Scientist: A phenylalanine ends the target chain, and our nanobody rests against it. The target is an HMA domain-containing protein from Spirochaetota, possibly just one domain: MQEISLTLIKNSKSDLNRLNHTLENMEGLYEFNISKEENHLTAKIDQKLNAQHLINEINIHTGYKAF

The starting nanobody is: QVQLVESGGGLVQAGGSLRLSCAASGNLSNVEAVGWYRQTPGSQRELVATILRIGGRFAGNTNYVDSVKGRFTISGDNAKNTVYLQMSSLKPEDTAVYYCNLVKNDVENGDFYDYWGQGTQVTVSS

Numbering runs sequentially along each chain, not by an antibody scheme. How should I read the outcomes?

Colleague: The structures and the changes in binding are all predictions, with nothing measured. Each design is compared with the baseline, the best so far.

Scientist: What do the binder mutations A33T in CDR1 and G110S and D114S in CDR3 do?

Colleague: Predicted affinity decreases sharply. In the baseline, A33 lies against target F67, G110 grazes target N11 through K13, and D114 forms a salt bridge with target K65. Serine cannot supply that charge, but without a reliable pose, the cause stays open.

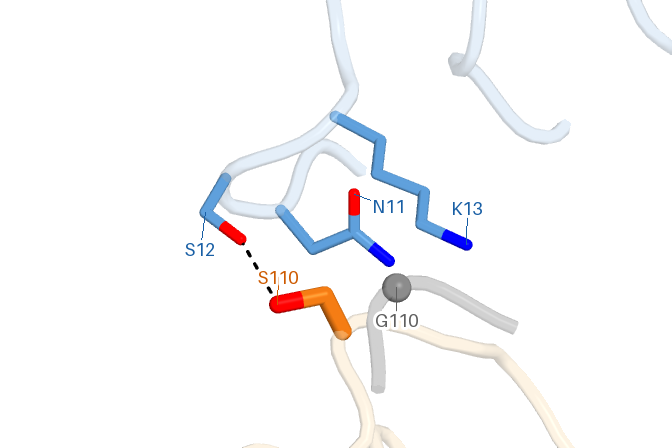
G110S beside target N11, S12 and K13, with the old residue gray, the new orange and the target blue. In every panel, a dashed line is a polar contact in that particular model; the discussion ignores those that don't recur across predictions.

Scientist: And N105E, G110D and D114E, all in CDR3?

Colleague: That design is predicted to bind worse. Binder N105 hydrogen-bonds to target N11 and the K10 backbone. Glutamate lacks the amide's donor group, which may matter, though the new contacts are uncertain.

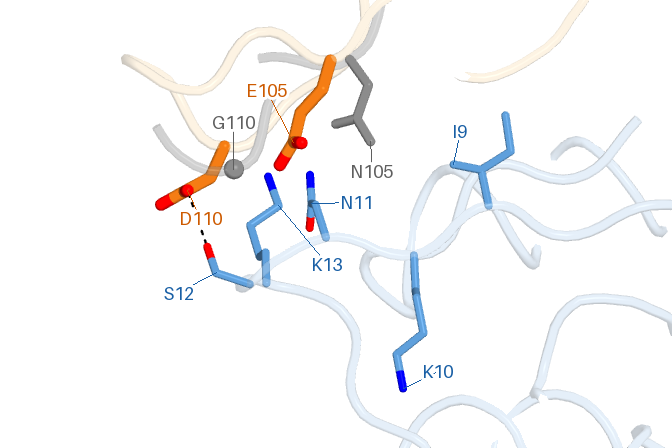
G110D and N105E beside target I9 through K13.

Scientist: What about E32Y in CDR1 with V107A in CDR3?

Colleague: It scores far below the baseline and has no dependable pose. Originally, E32 touches target I9, and the V107 backbone hydrogen-bonds to target S12. Alanine could keep that bond, so these contacts offer no clear explanation.

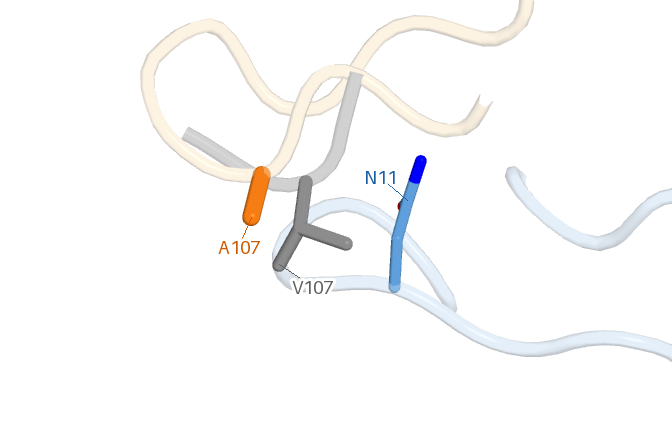
V107A beside target N11.

Scientist: Suppose E32H comes with E108A and Y113D in CDR3?

Colleague: Predicted binding is much worse. Beyond E32's contact with target I9, little is visibly at stake: E108 only brushes target S12, and Y113 has no stable partner on the target. The new arrangement is unresolved.

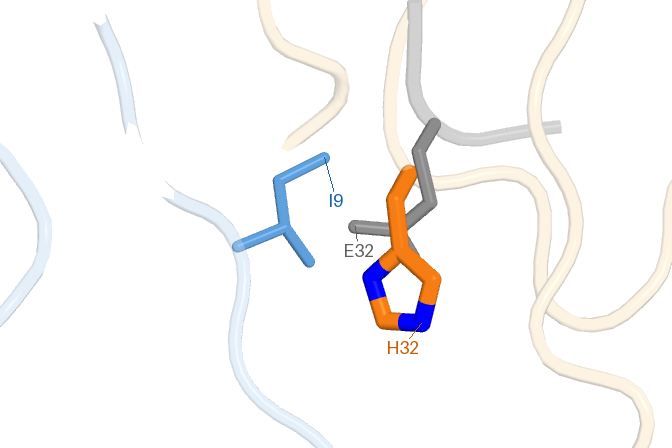
E32H beside target I9.

Scientist: How do N105L, F112L and D114R fare in CDR3?

Colleague: They are predicted to destabilize the complex greatly. Binder F112 nestles among target I9, K10, N11, Y64 and K65. No trustworthy pose emerges, but the mutations remove that ring and N105's amide, and could set a positive charge against target K65.

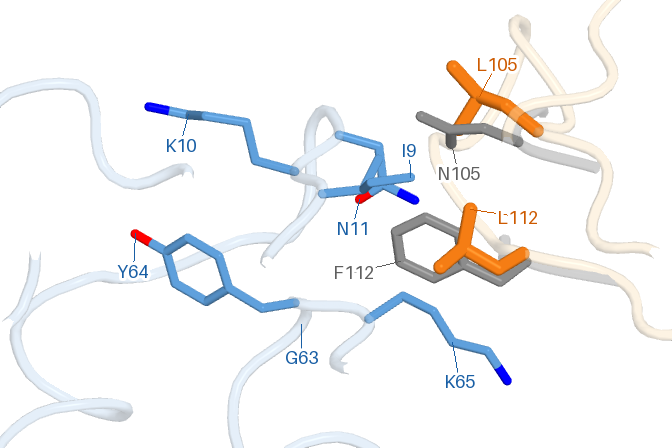
F112L and N105L overlaid on the baseline pose, near target I9, N11 and K65.

Scientist: And F112L with its loop neighbour N109H?

Colleague: Predicted affinity falls steeply. N109 bonds to target K13 through its backbone, which histidine also has. I suspect the lost ring at 112, although the new geometry is unclear and neither mutation is isolated.

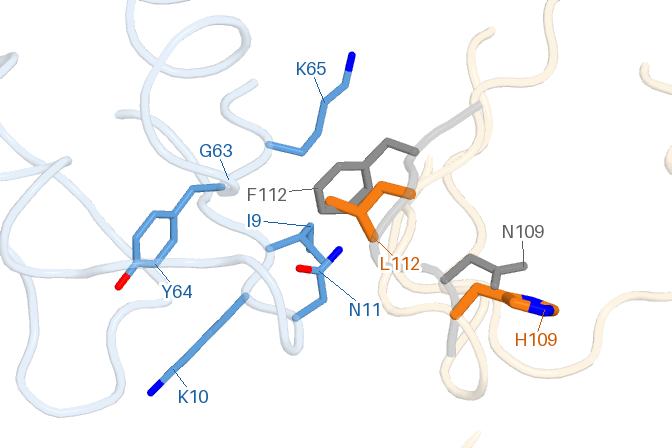
F112L and N109H with target I9, N11, Y64 and K65.

Scientist: What if F112L pairs with D106G instead?

Colleague: This also scores far below the baseline, with no settled placement. D106 only skims target N11, but glycine might loosen CDR3 while leucine fills the ring's space less well.

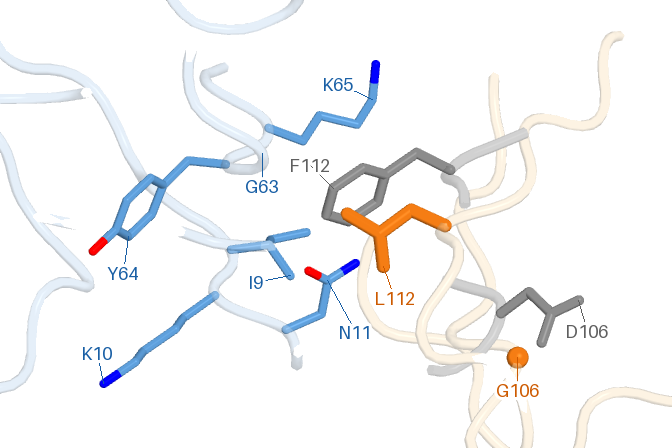
F112L and D106G with target I9, N11, Y64 and K65.

Scientist: How about L52S in CDR2, with G110E and D111G in CDR3?

Colleague: Predicted affinity decreases. L52 rests on target T7, and D111 pairs with the charge of target K13. Serine offers less packing surface and glycine no charge, though where the new residues sit is uncertain.

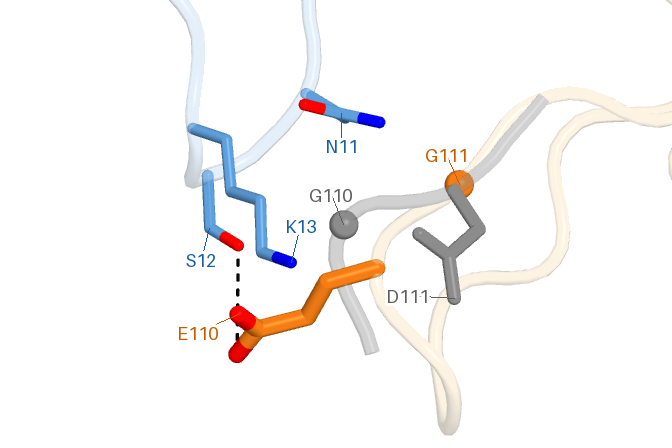
G110E and D111G beside target N11, S12 and K13.

Scientist: What happens with D111N and F112W?

Colleague: Predicted binding is about unchanged, so the baseline stays. Tryptophan keeps the phenylalanine's partners and adds a hydrogen bond to the target G63 backbone. N111 gives up the salt bridge and merely grazes target N11, while binder E32 loses target I9. Gains and losses may cancel.

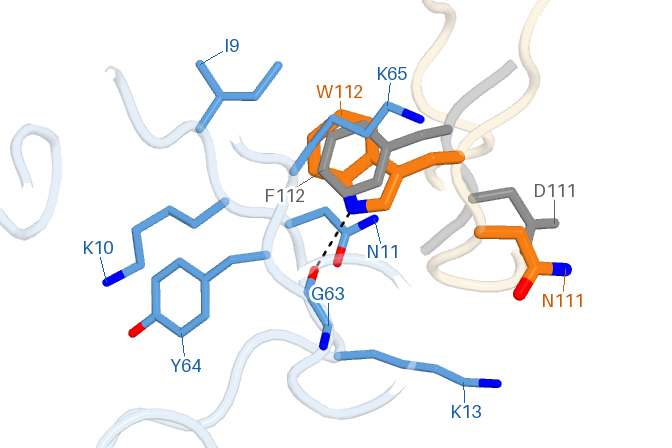
F112W and D111N with target I9, K13, G63 and Y64.

Scientist: And N105Y with G110E?

Colleague: The pair is predicted to destabilize the complex. Both add bulk where the baseline loop follows target K10 through K13, and N105's hydrogen-bonding amide is gone. Crowding is plausible, but no firm pose confirms it.

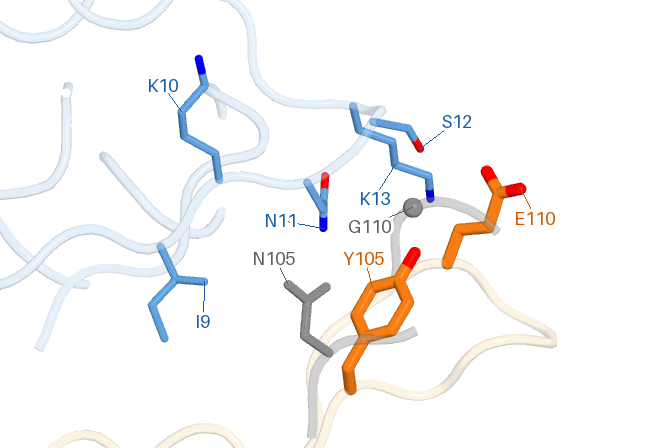
G110E and N105Y beside target I9 through K13.

Scientist: What does F112W do alongside N109T?

Colleague: It scores about level with the baseline and is not kept. T109 retains the backbone bond to target K13, and W112 again bonds to target G63. Binder N105 gains packing against target N11, while binder E32 loses target I9. A larger aromatic seems tolerated at 112.

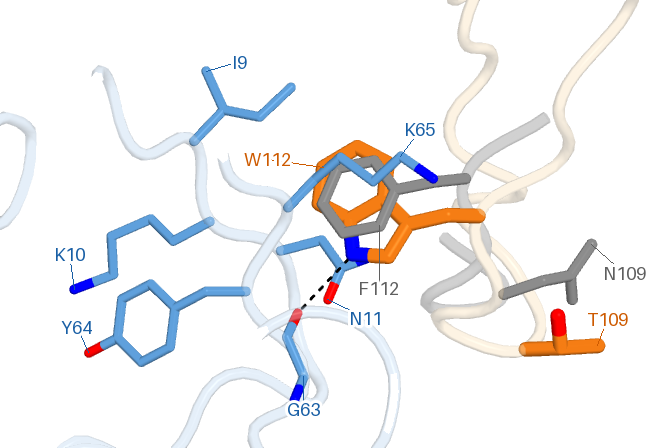
F112W and N109T with target I9, N11, G63 and Y64.

Scientist: What about V107I, G110A and F112L?

Colleague: That design is predicted to bind far worse and cannot be placed reliably. Positions 107 and 110 each gain a carbon near target S12, and 112 loses its ring. Every design with F112L drops heavily, suggesting that hydrophobicity alone is not enough there.

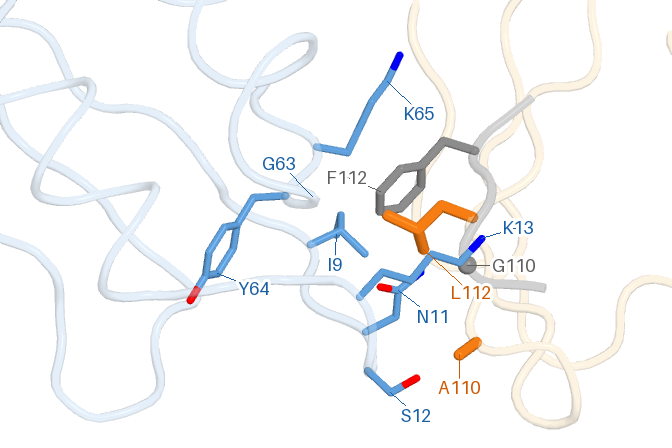
F112L and G110A with target N11, S12, Y64 and K65.

Scientist: And N105M with F112G?

Colleague: Predicted affinity decreases greatly. Methionine cannot reproduce the amide's bonds to target K10 and N11, and glycine leaves nothing to lie between target I9 and Y64. Either could be responsible, as the new pose is undetermined.

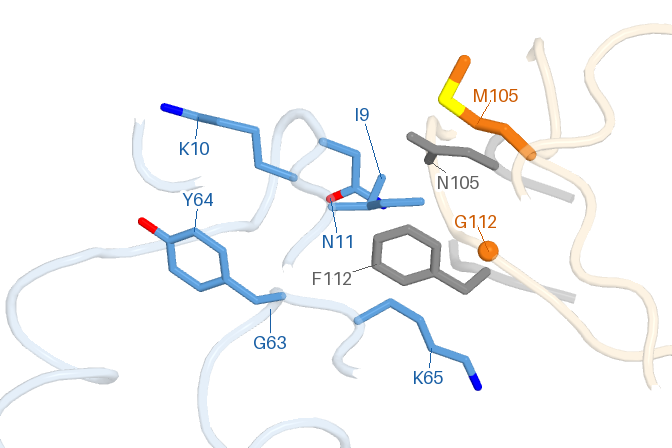
F112G and N105M overlaid on the baseline pose, near target I9, K10, N11 and Y64.

Scientist: How do D111F and F112Y compare?

Colleague: Predicted affinity increases, and this becomes the baseline. Y112 packs in much the same place and hydrogen-bonds to the backbones of target I9 and G63. F111 only brushes target N11, so the salt bridge to target K13 appears dispensable here. Tyrosine's hydroxyl, which can both donate and accept, is the likelier explanation, but the mutations are not separated.

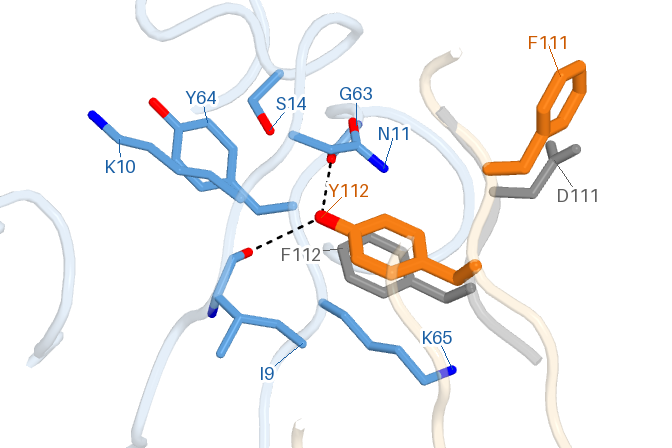
F112Y and D111F with target I9, N11, G63 and Y64.

Scientist: From that baseline, what do L52F and Y112D do?

Colleague: They are predicted to destabilize the complex severely, leaving no convincing pose. Aspartate is probably too short to replace tyrosine's packing and backbone bonds, and phenylalanine may fit differently from leucine against target T7.

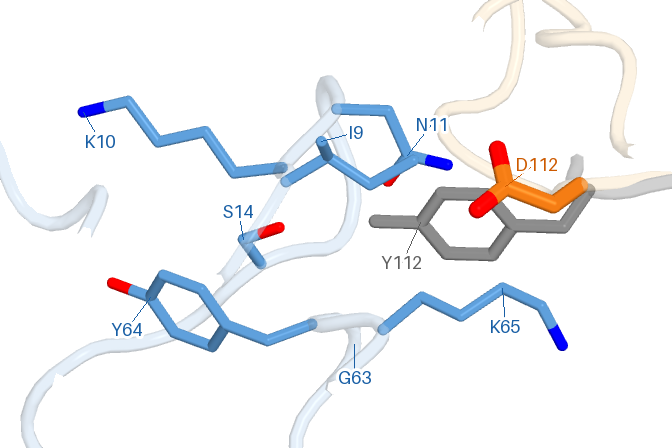
Y112D overlaid on the baseline pose, near target I9, G63 and Y64.

Scientist: And Y112D with G110S?

Colleague: It scores far below the baseline, and its contacts are uncertain. Besides removing the ring, it alters G110, whose backbone now bonds to target S12. That bond may rely on a loop shape that glycine adopts easily.

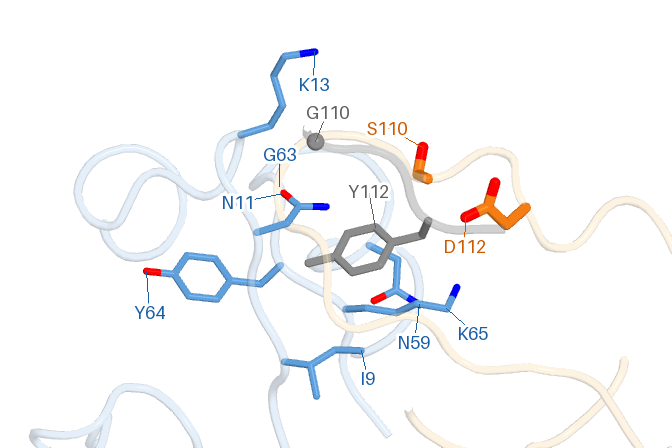
Y112D and G110S overlaid on the baseline pose, near target I9, K13 and G63.

Scientist: What about T50S in CDR2, with G110L and Y112E?

Colleague: Predicted binding is again much worse. Serine trims a methyl from a residue touching target F67, leucine adds bulk near target S12, and glutamate puts a charge in place of the ring. Without a credible pose, I cannot apportion the loss.

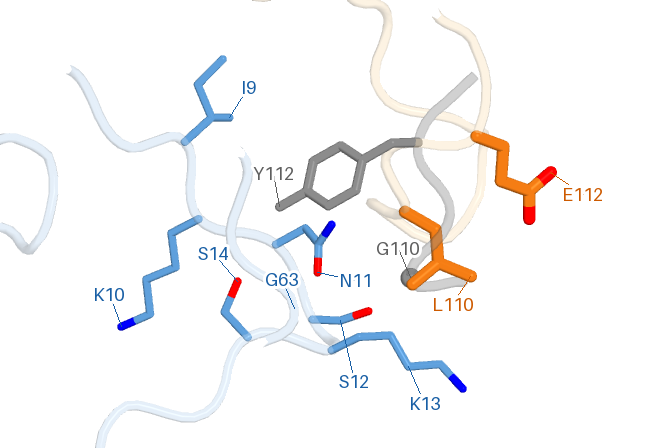
Y112E and G110L with target I9, N11, S12 and G63.

Scientist: And A33V, T50V and D114E?

Colleague: This design is predicted to bind better, and all three carry forward. V33 keeps target F67 and also reaches I9. V50 stays against target F67, with a methyl replacing threonine's hydroxyl. The longer E114 retains the salt bridge to target K65 and also packs against it. Fuller nonpolar contact may explain the gain, though no single mutation can take the credit.

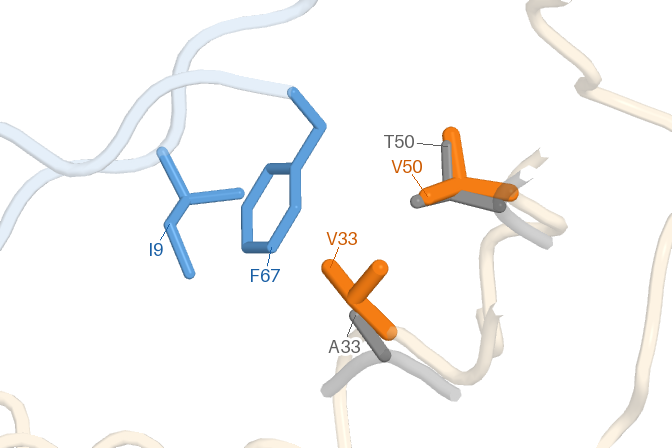
A33V and T50V beside target I9 and F67.

Scientist: Which design is best overall?

Colleague: The one carrying A33V, T50V, D111F, F112Y and D114E. It is predicted to bind far better than the start, with moderate confidence in the interface. Its sequence is: QVQLVESGGGLVQAGGSLRLSCAASGNLSNVEVVGWYRQTPGSQRELVAVILRIGGRFAGNTNYVDSVKGRFTISGDNAKNTVYLQMSSLKPEDTAVYYCNLVKNDVENGFYYEYWGQGTQVTVSS

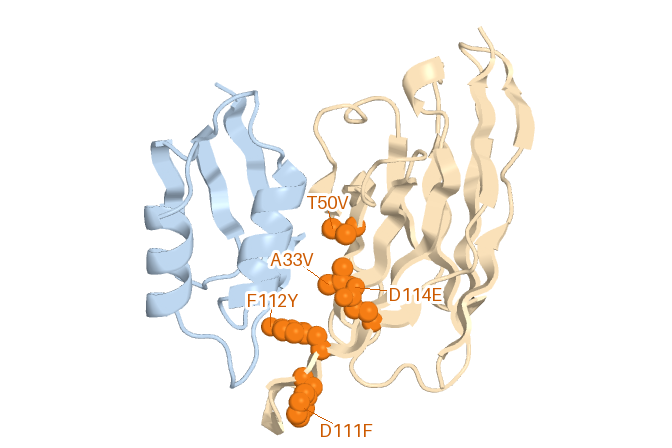
The final complex, with the target pale blue, the binder pale orange and the mutated side chains as orange spheres.

Scientist: So what does this target want from a binder?

Colleague: The predictions favor an aromatic at binder position 112, particularly tyrosine, which links the backbones of target I9 and G63. They favor compact nonpolar residues at 33 and 50, joining binder L47 and V103 around target F67, and an acid at 114 facing target K65. The best design also keeps N105's amide for target K10 and N11, and backbone bonds from 107, 108 and 110 to target S12. Position 111 need not be charged.

They disfavor leucine, glycine or an acid at 112, and every design replacing binder E32, L52, N105, V107 or G110 scores below its baseline. Since the mutations always come in groups, each of these preferences is an inference.